# Antibody Fv substitutions against a TetR family regulator

The target was a TetR family transcriptional regulator C-terminal domain-containing protein from Burkholderia cenocepacia.

Target sequence: MKGRMVALIKRGVAQGRIDGSLKPDLVATWLLALAEGAVGRVVFEPGFKPRAHRAMLRTIIRRMLKPQ

Starting Fv, with heavy chain (HC) and light chain (LC) each numbered sequentially: VH: QVQLKESGPGLVAPSQSLSITCTVSGLDIFIYSMNWVRQPPGKGLEWLGMIFSFGETLYNSTLKSRLSISKDNSKSQIFLKMNSLQTIDDARYYCVRLNLIQLKFDYWGQGTLVTVSA VL: QAVVTQESALTTSPGETVTLTCRSSTGDVKNSNYVNWVQEKPDHLFTGLIGATNNREPGVPARFSGSLIGDKAALTITGAQTEDEAIYFCALLLKDQIVFGGGTKLTVL

Predicted complex (target, then binder):
């Protein structure tokens, strides 16, 4: 899974769609960790409100990847 | 090659504390949640607790007051501490990955035997 | 405290289909309980078989399948083999607690 995500990030960098200053392996690590964390909240935390948190998470990821 | 290897004291005196280390290779514990599970001799499995990717913990409600789970991402190690051991705590202790994206207990360590003796 | 109940023992023969069940004291078993099935072989060798009710682990033989049947979770072995002799545990998420069943000892004769 991580290897495929690294490949997609490298393609996005080459296409100018992802910030070229980012290290693809570290981006992949953080994206997977965020995904694990988000699912963990949904599954184990009954009061967790996923719609608001999903929107915020999407915004964080978009800003992180945006070319400068 | 994923490997989970538990290392513990073997023998613990009653009322003392247990510390077990799980050393992980082949996967990144920064990403994945890790669990502790035990099996008393001749009995079934008991979930003890877990540590999430960002370090938050969740414990078996009946044991919560005696348990502490932590990790060191840089050393790829997960730690279990249990206080006030008694003979009822005799068990083989396992670290186990729960892959939350796929919701599977997929990788198990070989376990380490802990005996509480007077 | 919630209790997860499995058959204590079942006997089958090579080539037969056997179904192991997993029941919760708290109510019907649903997909939201994220049923896991785990196999124990000597000496303390644990292997994950199935997660999320029916999602088979890579490398697990296709004869193993998971489902919900009535109010229970089920592990079905279609065409049992002698190497399937083992203890099988289910695990359920019940609120914020992971609860294992007592285990089913499967004998293949």

Every structure and every effect on binding described here was predicted by computation rather than measured.

## The heavy-chain loops and the target's helical surface

Trial 1 put asparagine in place of HC Ser53, a CDR-H2 residue that only grazed target Ala33, Glu36 and Gly37. Predicted binding was stronger, and this design became the current lead. The asparagine hydrogen-bonded to the backbone of target Ala33, probably because its amide reached farther than the serine hydroxyl. HC Ser33 also gained a backbone hydrogen bond with target Glu36, while HC Leu98 lost contact with target Phe44.

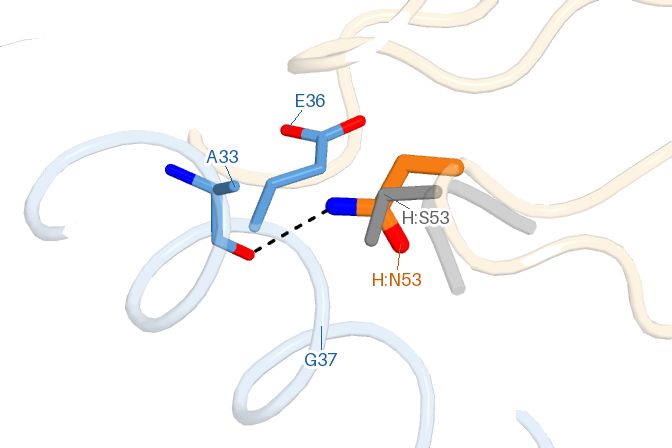
Asparagine in place of HC Ser53 near target Ala33, Glu36 and Gly37, with the old side chain gray, the new one orange and target residues blue. Here and below, any dashes link polar atoms that lie close in one sampled model; the description keeps to bonds found in a majority of the models.

In CDR-H3, HC Leu100 lay against target Glu36 and made a backbone hydrogen bond with it. Trial 2 introduced glutamate here and gave a poorer predicted binder. The hydrogen bond survived and contact extended to target Val39 and Gly40, but the new carboxylate sat close to that of Glu36. Repulsion likely outweighed the added packing.

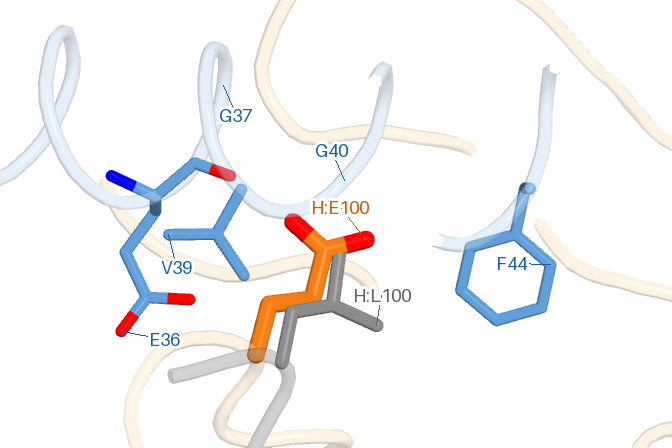
Glutamate in place of HC Leu100, with target Glu36, Val39 and Gly40.

Trial 3 tested lysine in place of HC Phe30, whose ring rested on target Thr29, Trp30 and Ala33 from CDR-H1. The result was a predicted loss. Lysine kept only a faint contact with Ala33, suggesting that a flexible, charged chain could not replace the ring on this largely nonpolar patch.

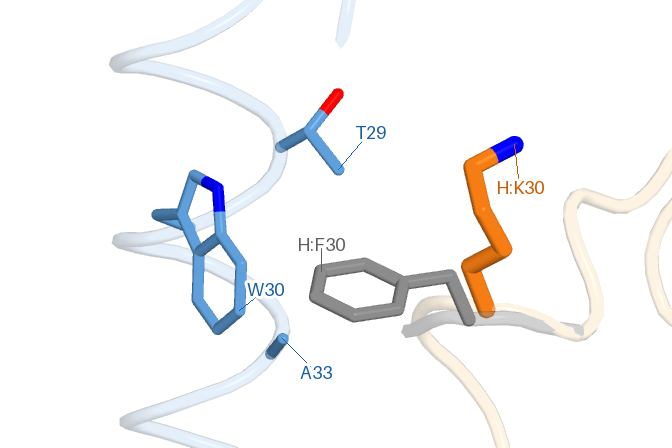
Lysine in place of HC Phe30, with target Thr29, Trp30 and Ala33.

HC Tyr32 made little contact with target Glu36 in the current lead. With arginine in its place in trial 4, predicted binding was essentially unchanged, and the substitution was not kept. Arginine formed a salt bridge with Glu36, but HC Leu100 lost its backbone hydrogen bond to that residue, so the two effects may have cancelled.

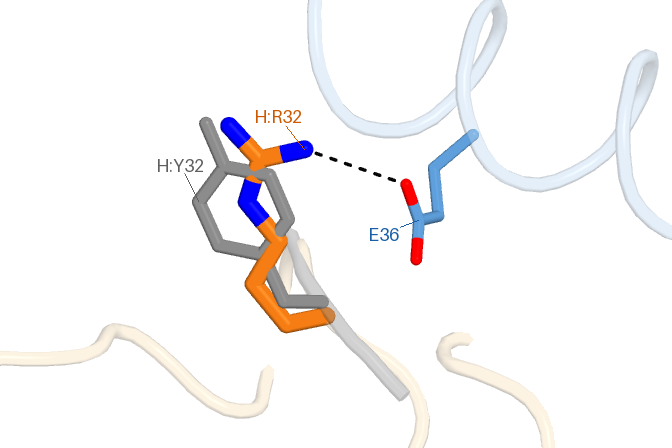
Arginine in place of HC Tyr32, with target Glu36.

Trial 5 placed leucine at HC Phe54, which covered target Trp30 and Ala33. Predicted binding was weaker. Leucine found no lasting contact with the target, so hydrophobicity alone seemed insufficient without the ring's reach and flat face.

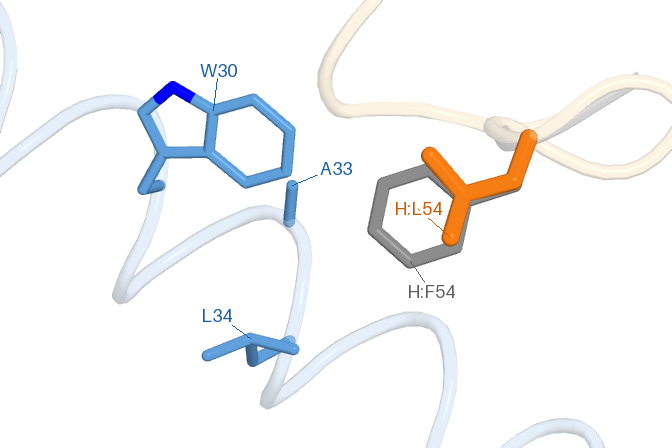
Leucine in place of HC Phe54, with target Trp30, Ala33 and Leu34.

## CDR-H3 and the surrounding loops

Trial 6 combined methionine in place of HC Asn99, which brushed target Glu36, with leucine in place of HC Ile101, which packed against target Ala35 and Glu36. The pair gave a predicted gain and entered the current lead. HC Met99 reached target Met1, while HC Leu101 kept the old packing and made a backbone hydrogen bond with Glu36. HC Ser33 lost its hydrogen bond to Glu36, and HC Leu100 its packing there. The new nonpolar contact or a better-seated loop could have helped, but neither substitution was tested alone.

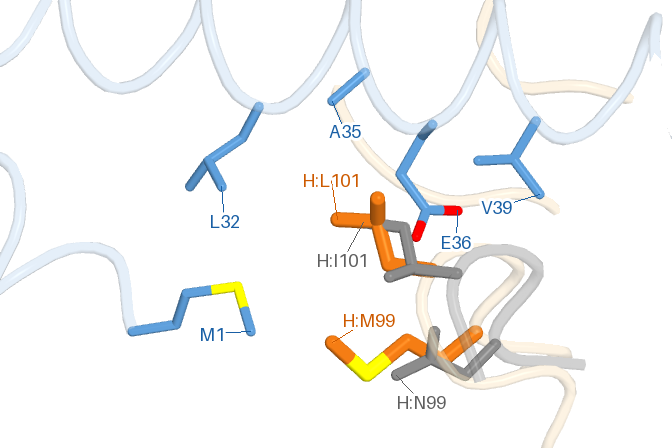
Methionine in place of HC Asn99 and leucine in place of HC Ile101, with target Met1, Ala35 and Glu36.

Trial 7 used serine in place of HC Phe30, arginine in place of HC Leu98 and tyrosine in place of HC Leu100. The phenylalanine had covered target Thr29, Trp30 and Ala33, and HC Leu98 had touched target Phe44. HC Leu100 had met target Val39 and hydrogen-bonded to Glu36. A large predicted loss followed. The complex could not be modelled reliably, so there were no new contacts to interpret. Making several nonpolar positions more polar at once was a plausible cause.

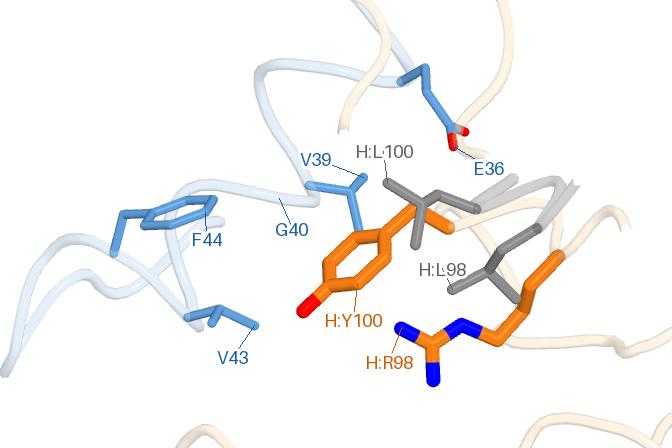
Tyrosine in place of HC Leu100 and arginine in place of HC Leu98, with target Glu36, Val39 and Phe44.

In trial 8, threonine replaced HC Ser33, which lay at the fringe of target Glu36, and isoleucine replaced HC Leu98, next to target Phe44. This design was a poorer predicted binder. Threonine made no persistent contact, and isoleucine left Phe44 and only skimmed Glu36. Both branch close to the backbone, which may have suited this space badly.

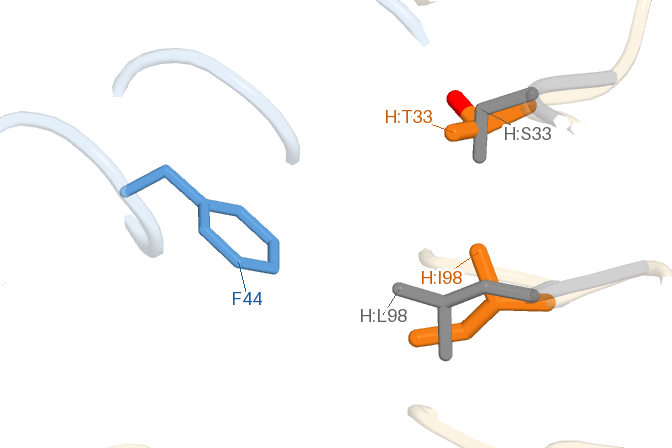
Isoleucine in place of HC Leu98 and threonine in place of HC Ser33, with target Phe44.

Trial 9 put methionine in place of HC Phe52, isoleucine in place of HC Phe54 and valine in place of HC Leu101. The old residues had contacted, respectively, target Phe44, target Trp30 and Ala33, and target Ala35 and Glu36. Predicted binding was much weaker. Methionine touched target Gly37, Gly40 and Phe44, but isoleucine had no stable contact, and valine lost the close packing and the backbone hydrogen bond. Contacts shifted elsewhere too, with HC Met99 leaving target Met1. The smaller side chains probably seated the loops less well.

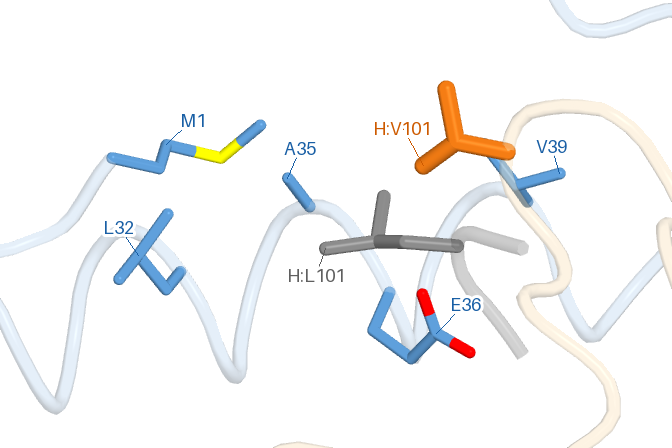
Valine in place of HC Leu101, with target Ala35, Glu36 and Val39.

Trial 10 paired leucine in place of HC Phe52 and arginine in place of HC Phe54 with glutamine in place of HC Leu103, which packed against target Val43. The two rings had rested on target Phe44 and on target Trp30 and Ala33, respectively. The combination brought a predicted loss. Leucine held on to Phe44, but glutamine lost Val43. Arginine formed a salt bridge with target Glu45 while approaching the like charge of target Arg41, and the bridge from HC Glu56 to Arg41 disappeared. The new ion pair apparently did not repay these losses.

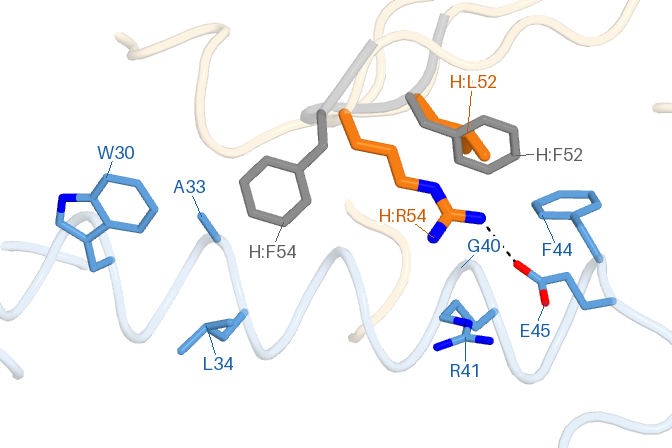
Arginine in place of HC Phe54 and leucine in place of HC Phe52, with target Trp30, Ala33, Arg41, Phe44 and Glu45.

HC Leu100, still against target Val39 and hydrogen-bonded to Glu36, became phenylalanine in trial 11. Predicted binding stayed about level, and the current lead kept its leucine. The ring preserved both interactions and also reached target Gly40, Val43 and Phe44. The contacts did not explain why wider coverage brought no benefit.

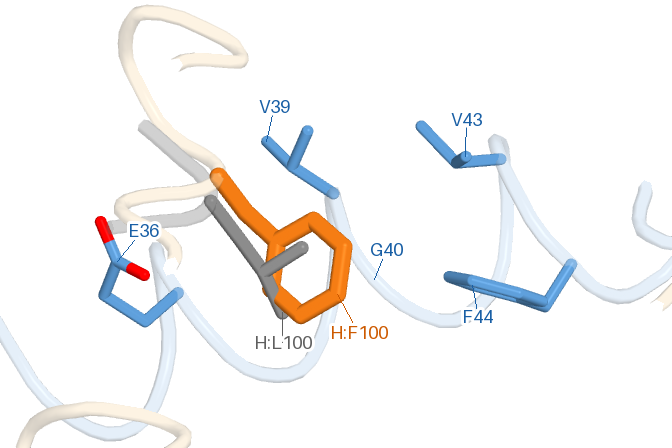
Phenylalanine in place of HC Leu100, with target Glu36, Val39, Gly40, Val43 and Phe44.

## Around target Val43 and Phe44

Trial 12 put lysine in place of LC Leu93, a CDR-L3 residue lying against target Val43 and Phe44. The design was a better predicted binder and became the current lead. Lysine retained both contacts and added a hydrogen bond to the backbone of Val43. Its hydrocarbon stem likely did the leucine's work while its amine met a carbonyl near the end of the helix.

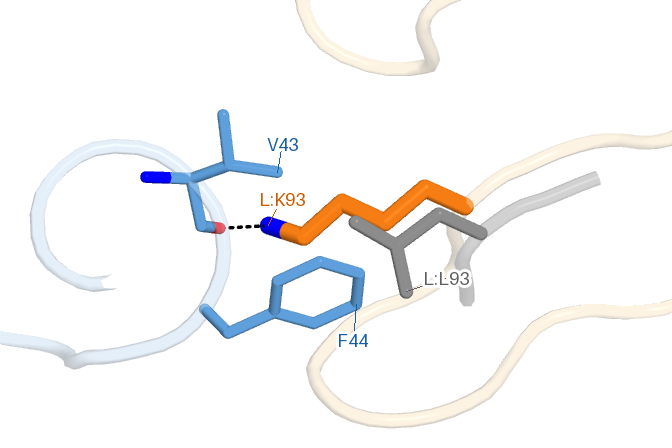
Lysine in place of LC Leu93, with target Val43 and Phe44.

HC Phe52 now packed against target Gly40 and Phe44. Aspartate in its place, in trial 13, made a far poorer predicted binder. It formed a salt bridge with target Arg41, but the ring's packing was gone, and HC Leu98 and LC Ile98 also lost Phe44. The ring appeared to support a whole nonpolar cluster.

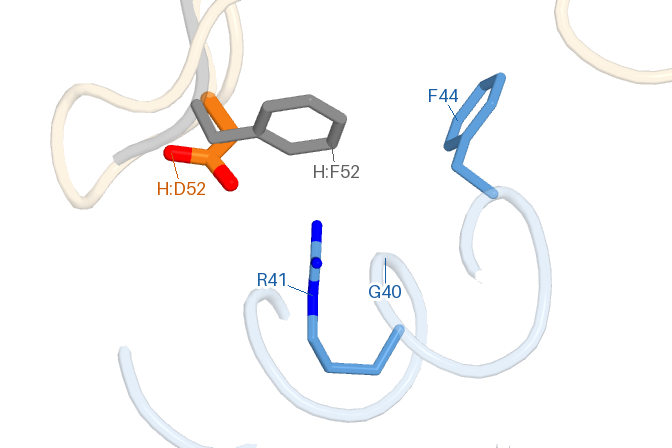
Aspartate in place of HC Phe52, with target Gly40, Arg41 and Phe44.

Trial 14 tried valine in place of the same HC Phe52 over target Gly40 and Phe44. The predicted loss was large. Valine made no sustained contact, although HC Leu100 picked up Phe44. Since a small nonpolar residue also fared badly, the position seemed to need bulk and reach.

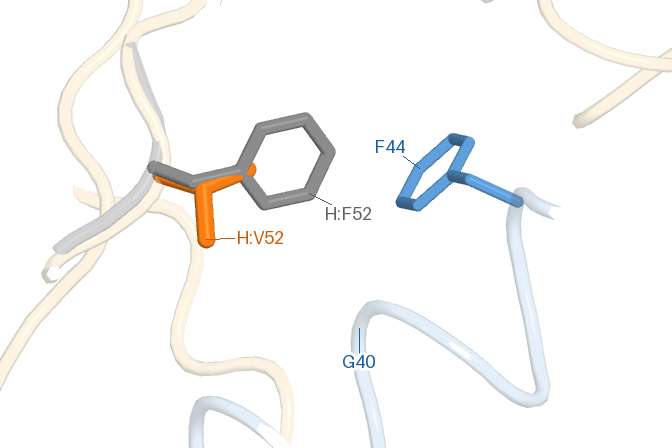
Valine in place of HC Phe52, with target Gly40 and Phe44.

## Heavy- and light-chain positions along the interface

Trial 15 brought methionine in place of HC Leu100, leucine in place of HC Phe105 and arginine in place of LC Asp96. HC Leu100 had touched target Val39 and Gly40 and hydrogen-bonded to Glu36. HC Phe105 had no steady target contact, and LC Asp96 only grazed target Phe44. Predicted binding was stronger, and all three joined the current lead. Methionine kept the old interactions and added packing on Glu36 and Phe44. Arginine hydrogen-bonded to the backbone of Phe44 and lay against it and target Pro46, while HC Leu105 stayed clear of the target. The longer side chains may have enclosed Phe44 better, though the credit could not be divided.

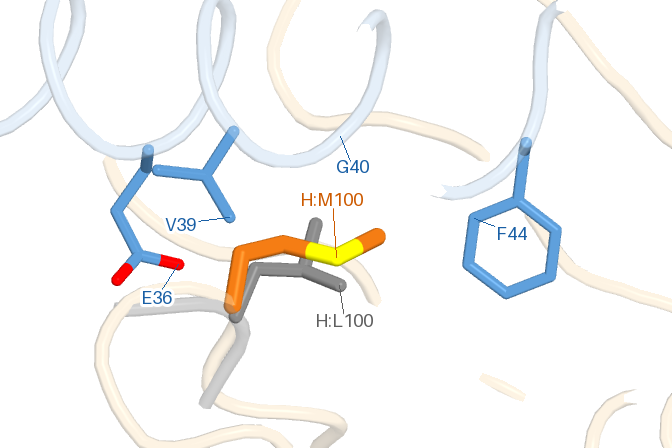
Methionine in place of HC Leu100, with target Glu36, Val39, Gly40 and Phe44.

Trial 16 put arginine in place of HC Ile31, glutamine in place of HC Asn53 and leucine back in place of LC Lys93. The isoleucine had packed against target Thr29, Leu32 and Ala33, and the asparagine had bonded to the Ala33 backbone. The lysine had bonded to the target Val43 backbone and touched Val43 and Phe44. Predicted binding was far weaker. Glutamine kept its hydrogen bond, but arginine lost Thr29 and leucine scarcely reached Val43. HC Phe54 also left Ala33, and LC Ile98 left Phe44. Removing the lysine probably contributed, given trial 12, but the other substitutions may have too.

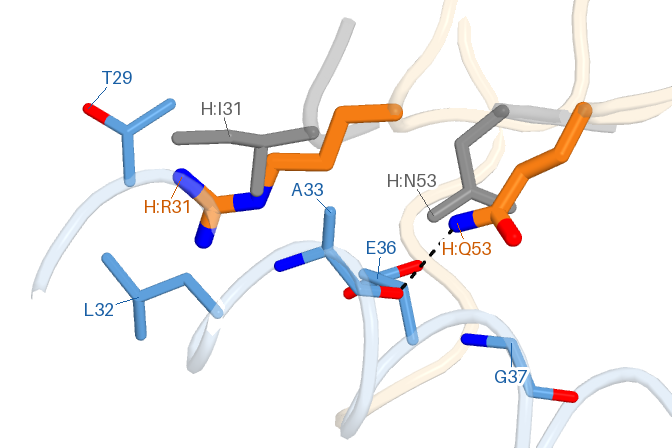
Arginine in place of HC Ile31 and glutamine in place of HC Asn53, with target Thr29, Leu32 and Ala33.

## The complex as a whole

The best design came from trial 15 and was a far better predicted binder than the start, with a confidently modelled interface. It carried HC Asn53, Met99, Met100, Leu101 and Leu105, plus LC Lys93 and Arg96.

Its sequences: VH: QVQLKESGPGLVAPSQSLSITCTVSGLDIFIYSMNWVRQPPGKGLEWLGMIFNFGETLYNSTLKSRLSISKDNSKSQIFLKMNSLQTIDDARYYCVRLMMLQLKLDYWGQGTLVTVSA VL: QAVVTQESALTTSPGETVTLTCRSSTGDVKNSNYVNWVQEKPDHLFTGLIGATNNREPGVPARFSGSLIGDKAALTITGAQTEDEAIYFCALKLKRQIVFGGGTKLTVL

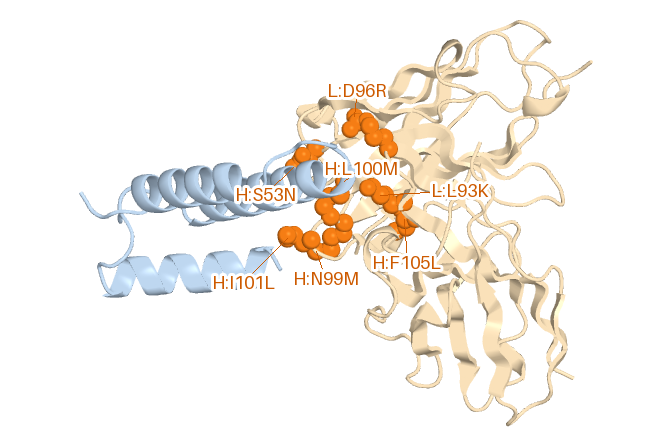
The whole final complex, with the target pale blue, the binder pale orange and side chains that differ from the start as orange spheres.

The predictions favored aromatic rings at HC Phe30 and Phe54, over the patch around target Trp30 and Ala33, and at HC Phe52, over target Gly40 and Phe44. Target Phe44 was the hub, also surrounded by HC Met50, Leu58, Leu98 and Met100 and by LC Ile98. Along target Ala35, Glu36 and Val39, the predictions favored sizeable uncharged side chains at HC positions 100 and 101, with backbone hydrogen bonds to Glu36.

Polar groups fared best when they bonded to the target's backbone: HC Asn53 to Ala33, LC Lys93 to Val43 and, within a combined change, LC Arg96 to Phe44. The predictions argued against shrinking the rings, placing an acid at HC position 100 beside target Glu36, or trading nonpolar packing for a salt bridge. HC Glu56 kept its bridge to target Arg41 in the best design, but no trial that added a salt bridge gave a predicted gain.